User: The target is a diheme cytochrome c from Pseudomonadota.

Target sequence: MTKLSKPLCALLLLAGLATQSAQADELRPAGHNATWQKECGTCHVAYPPSLLPAASWREMMNTLDRHFGTDASLEAAQAKEILNFLTANAGRRAALDRDGKPLQRITETNWFRHEHDEVPARLWKDARVKSPANCAACHQKAEAGDYSERSLRLPR

Starting minibinder sequence: MRAEMHAQFSRELRAAKAAGDKEAEALVRQARRNFFNMYEIFRRGGERGARAIRQMIEGMTDQPPELVAELLRIHDALFEEIMLEAQ

Co-folded model of the target and the binder:
């Protein structure tokens, strides 16, 4: 058996932790997918499904083992549940690269670029933002799915 | 901490896949799930959630001390990162 590193072995001691978090999850009413929020929101906010079309989500979920340089692969049952949620709530705008293949980066879509064309170029490089994919740097309630102007705050 | 741990999960998952070791693959995925659950408790529960987990880890007197110490290190570093991001 391949030996796991000490940090991973240490994390395995937390086997009972999931039962302790059930109270927090009950604050998420019906109308979203808990597995999607839990799995897709660990490294970045879980992006709204409407930001990419179904073809883009399918390609992304089929290539999770190389998810922007990271192996984020999931167990098959979880991946199927998340894919069903994403495709059922997917956006209707086409998002293709110049080769006609589905785009997977929301920030490369024409819609994203047009919606953010008034953001000064210096803000994308600001250390508090770090990249255009960091929605929460400006959309203060992005993790709750609130992208309204009421929750918008630009770094000075 | 989060970025470092996810990079570590990716490296070890790839190594397990390359070795054909399905048991190791499952263990890496379980460790990743456990880390996410801890992160969610910190994100939703703040200091109260972090304190509860810390007390649970400190109570693991029947586990290898080196692993308990490593788990405390991960816990404290992750919580500090989350608190700094909240300022």
């Amino acid at each position: 058996m391949t030996k796991l590193s000490k940090p991973l072995c240490a994390l395995l001691l937390l086997a009972g932790l999931a039962t302790q978090s059930a109270q927090a999850d009950e604050l998420r009413p019906a109308g979203h997918n808990a597995t999607w929020q839990k799995e897709c929101g660990t490294c970045h906010v879980a992006y709204p499904p409407s930001l990419l079309p179904a073809a883009s989500w399918r390609e992304m979920m089929n290539t999770l083992d190389r998810h922007f340089g990271t192996d984020a692969s999931l167990e098959a049952a979880q991946a199927k549940e998340i894919l069903n949620f994403l495709t059922a709530n997917a956006g209707r705008r086409a998002a293709l690269d110049r080769d006609g293949k589905p785009l997977q980066r929301i920030t490369e879509t024409n819609w994203f670029r047009h919606e953010h064309d008034e953001v000064p170029a210096r803000l994308w490089k600001d250390a508090r933002v770090k990249s255009p994919a960091n929605c929460a740097a400006c959309h203060q309630k992005a993790e709750a799915g609130d992208y309204s102007e009421r929750s918008l705050r630009l770094p000075r | 901490m989060r970025a470092e741990m996810h990079a570590q999960f990716s490296r070890e998952l790839r190594a397990a896949k390359a070795a054909g070791d399905k048991e190791a693959e499952a263990l890496v995925r379980q460790a990743r799930r456990n880390f996410f659950n801890m992160y969610e408790i910190f994100r939703r529960g703040g200091e109260r959630g972090a304190r509860a987990i810390r007390q649970m880890i400190e109570g693991m007197t029947d586990q290898p001390p080196e692993l308990v110490a490593e788990l405390l290190r991960i816990h404290d570093a992750l919580f500090e990162e989350i608190m700094l991001e909240a300022q």

Advisor: All structures and binding outcomes here are computed predictions, not laboratory measurements.

User: What happens with A31F and F36Y, in the binder's second helix?

Advisor: The starting design has no reliable placement on the target, so neither old residue has known contacts. Predicted binding is reduced. Both mutations add bulk, but this variant also lacks a clear position, so contacts cannot explain the result. The starting design remains the parent.

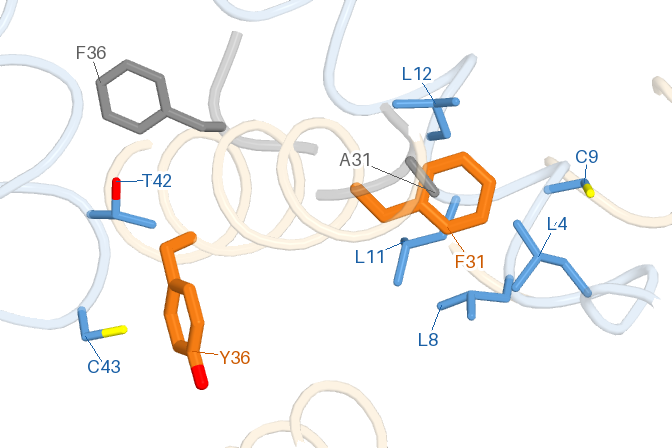
A31F and F36Y near target L8, L11 and T42, with old side chains gray, new ones orange and target residues blue. Here and below, any dashes link polar atoms that lie close in one sampled model; only those that persist from model to model count as bonds in the text.

User: And R29F, in the same helix?

Advisor: R29 likewise has no contacts that can be trusted. Predicted affinity increases, and the binder now settles into a definite position, with F29 against target S73, L74 and E75. An aromatic ring probably suits the nonpolar surface around L74 better than a flexible, charged arginine does. This variant becomes the parent.

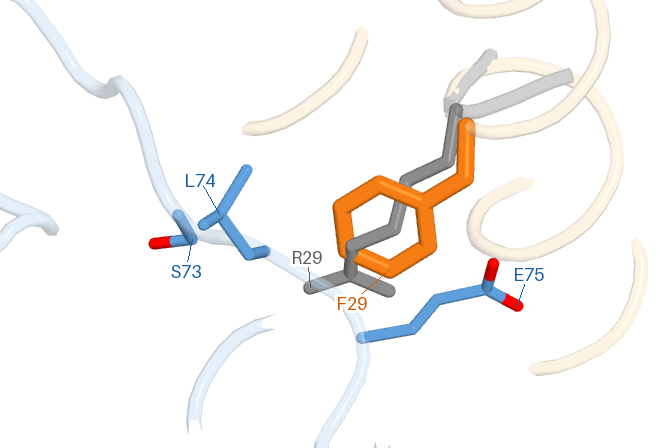
R29F beside target S73, L74 and E75.

User: What about S10H with M56I?

Advisor: S10, in helix 1, lies against target T70 and D71 and hydrogen-bonds to the D71 backbone. M56, in helix 3, grazes target L14 and L17. The modelled interaction gets weaker, and the placement becomes uncertain. Histidine may be too large for serine's spot against the loop, though M56I could also be responsible. Neither is kept.

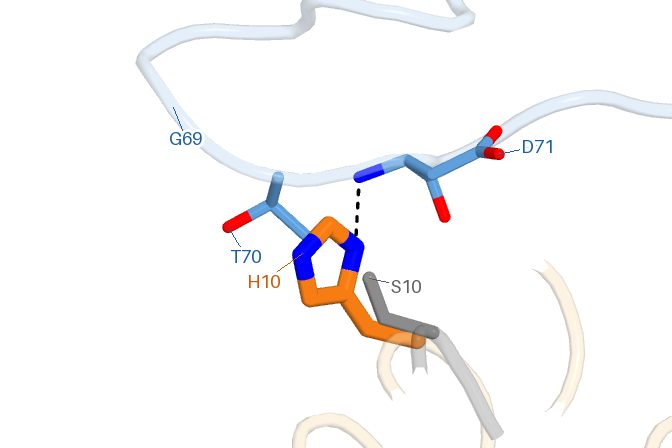
S10H beside target G69, T70 and D71.

User: Suppose two phenylalanines become leucines, F35L and F36L?

Advisor: In helix 2, F35 rests on target L11, and F36 on target K38, E39 and T42. Predicted binding is essentially unchanged. L35 still meets L11, while L36 keeps K38 and T42 but misses E39. Elsewhere, binder Q8 and D21 gain contacts with target L8 and M1, while binder R2 and Y39 lose T42 and binder R14 loses its bond to D65. Gains and losses may cancel, and the parent stays.

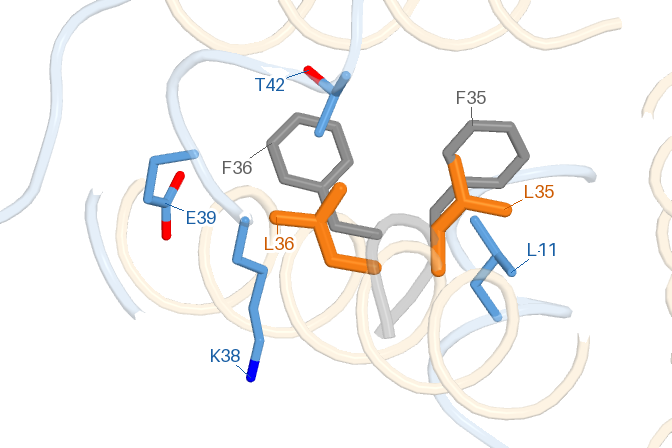
F35L and F36L with target L11, K38, E39 and T42.

User: How does I41M fare?

Advisor: I41, in helix 2, touches target L17. Predicted affinity stays about level. M41 finds no consistent partner on the target, which suggests that this contact contributes little. The parent keeps isoleucine.

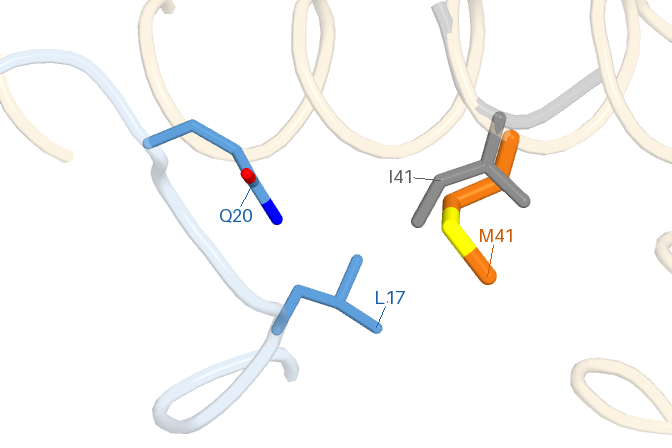
I41M near target L17 and Q20.

User: What does V28F do?

Advisor: V28, also in helix 2, sits against target L4 and L8. Predicted affinity decreases sharply, and the binder no longer docks in a dependable way. Phenylalanine is hydrophobic too, so the likely trouble is size: a ring may not fit where valine meets these leucines. V28 stays.

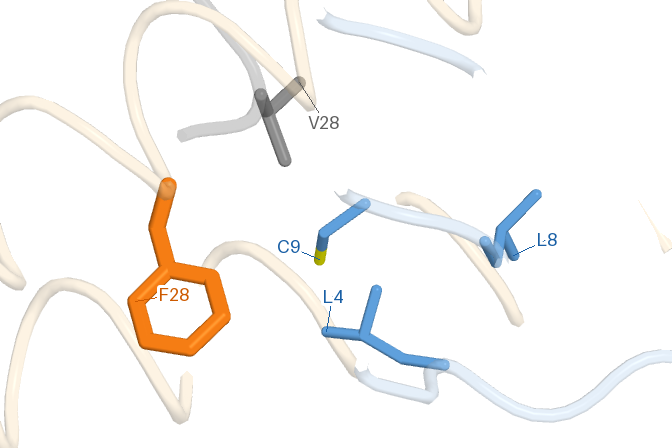
V28F beside target L4, L8 and C9.

User: And R14E together with L67D?

Advisor: R14, in helix 1, hydrogen-bonds to the backbone of target D65 and lies against D71. L67, in helix 4, contacts target C9. Predicted binding is reduced, with no trustworthy placement left. Glutamate cannot donate arginine's hydrogen bond and brings negative charge to an acidic loop, while aspartate puts a charge into a nonpolar contact. Either could account for the loss, and both are dropped.

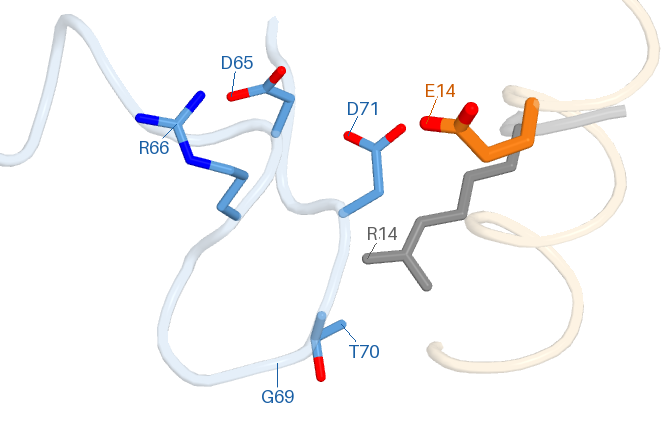
R14E by target D65, R66 and D71.

User: What comes of R33S and E40R?

Advisor: Both are in helix 2, where R33 forms a salt bridge with target E75 and E40 just brushes target K38. The modelled interaction gets stronger. S33 hydrogen-bonds to K38, and R40 lies along target Q37 and K38, although near the like charge of target R28. Binder D21 and L27 also pick up target M1. Closer engagement of K38 may outweigh the lost salt bridge, but the two effects cannot be separated. Both mutations enter the parent.

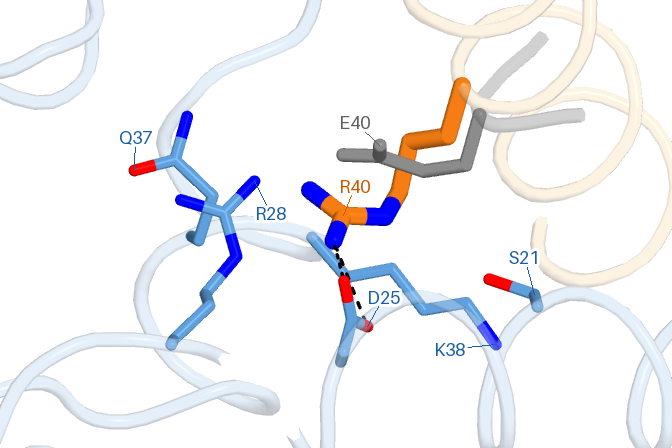
E40R among target R28, Q37 and K38.

User: How about D21E and F29Y?

Advisor: D21, in the loop after helix 1, touches target M1 and T2 and hydrogen-bonds to both the side chain and backbone of T2. F29 lies on target L74 and E75. Predicted binding hardly moves. E21 keeps contact and a side-chain bond with T2, Y29 touches only E75, and binder L27 loses M1. These similar replacements apparently preserve enough of the fit, but the parent is retained.

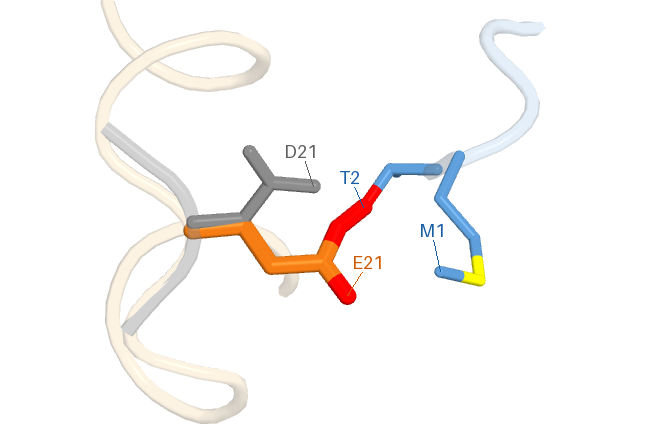
D21E next to target M1 and T2.

User: What is the effect of R44E with I74V?

Advisor: R44, in helix 2, makes a salt bridge with target D25 but also sits near the positive target R28. I74, in helix 4, presses on target P7 and L11. Predicted affinity increases. E44 has no persistent target contact here, V74 only skims P7 and L11, and binder M38 loses target L14, so added contacts do not explain the gain. Relief of repulsion with R28 is plausible, though I74V may contribute. Both are carried forward.

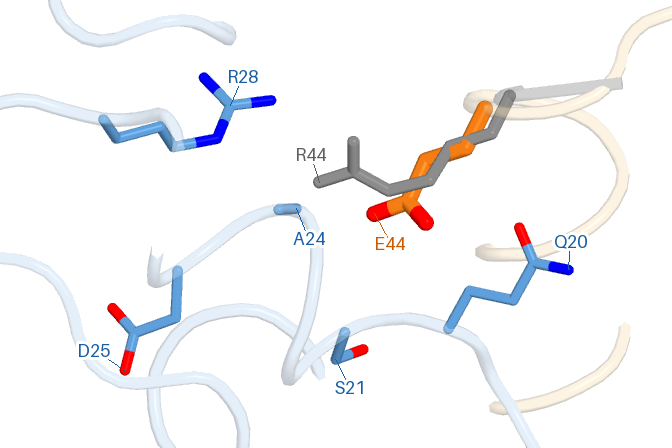
R44E near target D25 and R28.

User: And the pair E12A and V68I?

Advisor: E12, in helix 1, hydrogen-bonds to the side chain and backbone of target S5 and also touches target L8. V68, in helix 4, makes only glancing contact with target L13. The modelled interaction gets much weaker, and the docking is no longer well defined. Alanine cannot make those bonds, which is the likelier cause, although crowding by isoleucine is possible. The parent stands.

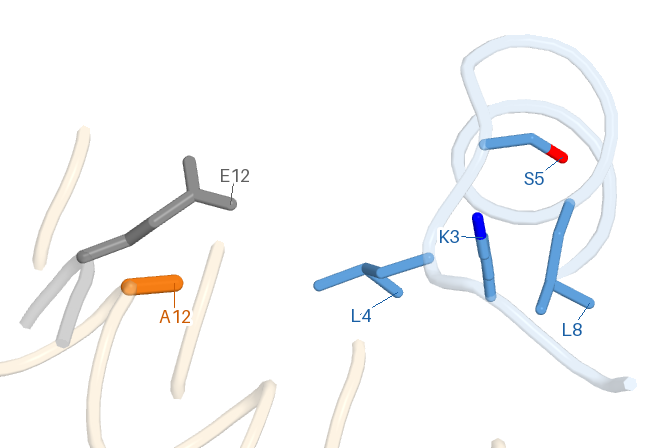
E12A beside target S5 and L8.

User: What if N37D is made alone?

Advisor: N37, in helix 2, touches target L17 and K38, hydrogen-bonding to the L17 backbone and to K38. Predicted binding is effectively the same. D37 still touches both and forms a salt bridge with K38, but loses the backbone bond. The trade seems even, and asparagine remains.

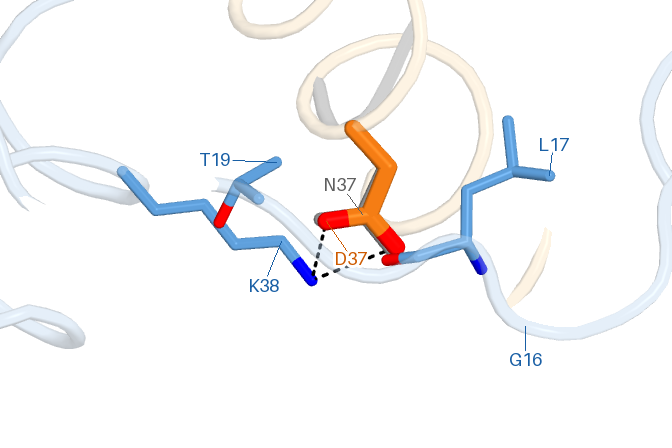
N37D with target L17 and K38.

User: Where do D21P and L71V lead?

Advisor: D21 hydrogen-bonds to target T2, while L71, in helix 4, nestles among target A10, L11, L13 and L14. Predicted binding is greatly reduced, and the binder's position becomes unclear. Proline gives up the polar side chain and constrains the loop, while the shorter valine may leave a gap in the hydrophobic cluster. Either may be at fault, and neither is adopted.

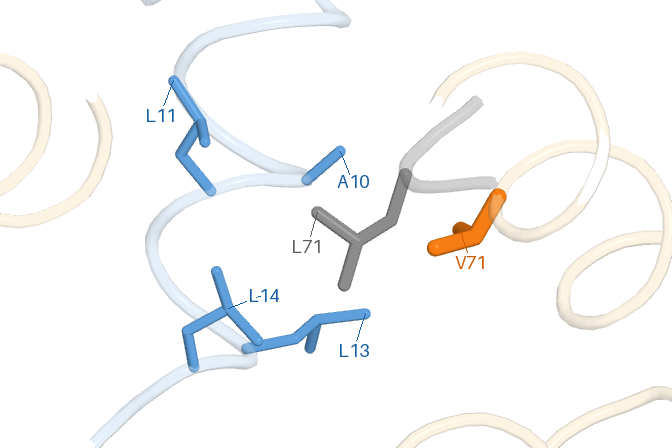
L71V among target A10, L11, L13 and L14, with the variant superimposed on the parent's pose.

User: What about V28T and S33K?

Advisor: V28 contacts target L8, and S33 hydrogen-bonds to target K38. Predicted affinity decreases steeply, leaving no credible docking. Threonine is about valine's size but puts a hydroxyl against a leucine, and lysine replaces a hydrogen bond with possible repulsion from K38. Arginine at 33 was compatible with docking in an earlier parent, so charge alone is an uncertain explanation. Both mutations are discarded.

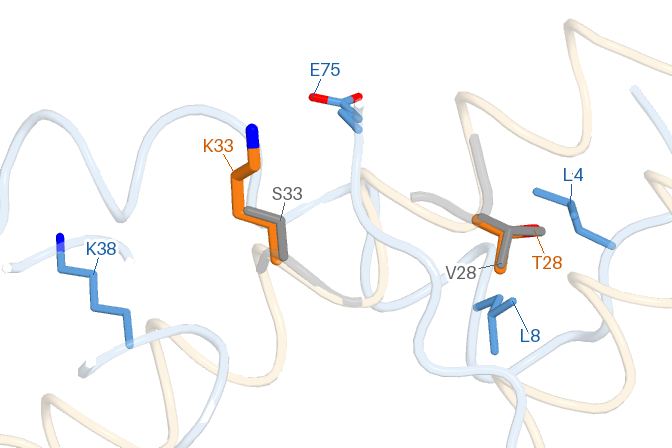
V28T and S33K with target L4, L8, K38 and E75.

User: How do K17L and F36Y turn out?

Advisor: K17, in helix 1, forms a salt bridge with target D71 and hydrogen-bonds to target S73. F36 lies against target K38, E39 and T42. The modelled interaction becomes far weaker, with no settled placement. Leucine can make neither of lysine's polar interactions, which may explain the drop. Tyrosine at 36 also appeared in the first variant, again with another mutation, so its own effect is unresolved. The parent is unchanged.

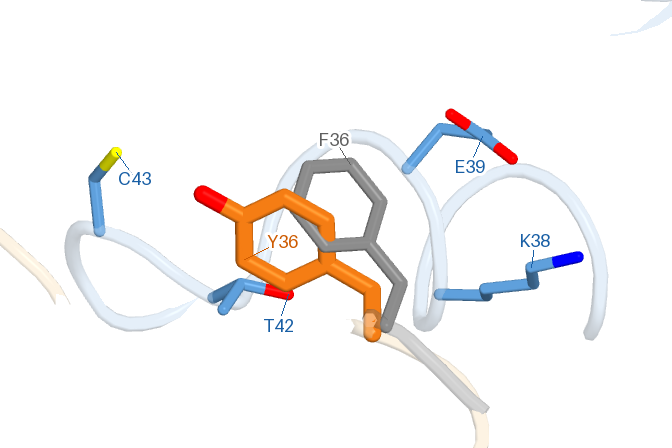
F36Y near target K38, E39 and T42, with the variant overlaid on the parent's pose.

User: And F36H with M60Q?

Advisor: F36 still rests on target K38, E39 and T42, and M60, in the loop after helix 3, touches target L13. Predicted binding is improved. H36 keeps those neighbors and adds a hydrogen bond to E39. Q60 keeps L13 and bonds to its backbone, while binder L67 gains target A10. Each new side chain seems to add a polar bond without sacrificing packing, though neither can be credited alone. This variant becomes the parent.

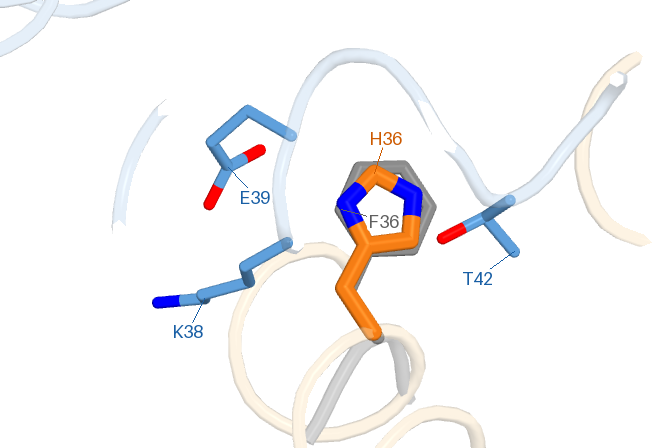
F36H against target K38, E39 and T42.

User: Which design is best overall, and what does this target want from a binder?

Advisor: The best is that last parent, which carries R29F, R33S, F36H, E40R, R44E, M60Q and I74V. Its predicted binding is far stronger than the starting design's, and its interface is modelled with confidence.

Final sequence: MRAEMHAQFSRELRAAKAAGDKEAEALVFQARSNFHNMYRIFREGGERGARAIRQMIEGQTDQPPELVAELLRVHDALFEEIMLEAQ

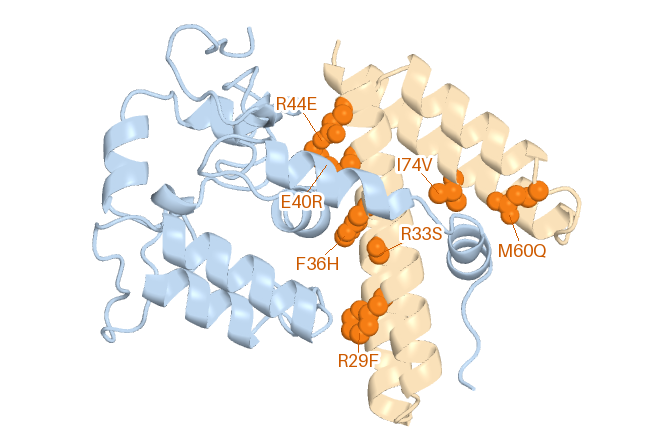
The whole final complex, with the target pale blue, the binder pale orange and side chains that differ from the start as orange spheres.

The predictions favor closely fitting hydrophobic side chains along the target's leucine-rich N-terminal stretch: binder V28 against target L8, F35 or a leucine against L11, L67 against C9 and A10, and L71 among A10, L11, L13 and L14. They also favor an aromatic ring at binder position 29, by target L74 and E75, the only gain traced to a single mutation.

Around this packing, they favor matched polar groups. Binder S10, R14 and K17 hold the acidic loop around target D71, while binder E12 and D21 bond to target S5 and T2. Binder S33 and H36 bond to target K38 and E39, and binder Q60 to the L13 backbone. In the final model, binder R40 pairs with target E143 and binder E44 with target R28. Most of these preferences rest on paired mutations, so they are less certain individually.

Binder positions 37 and 41 tolerate the similar residues tried. The clearest thing to avoid is a bulky ring at 28. More tentatively, the predictions argue against polarity at 28, larger residues at 10, lysine at 33, proline at 21, acids at 14 or 67, a shorter side chain at 71, and removing the polar groups at 12 and 17.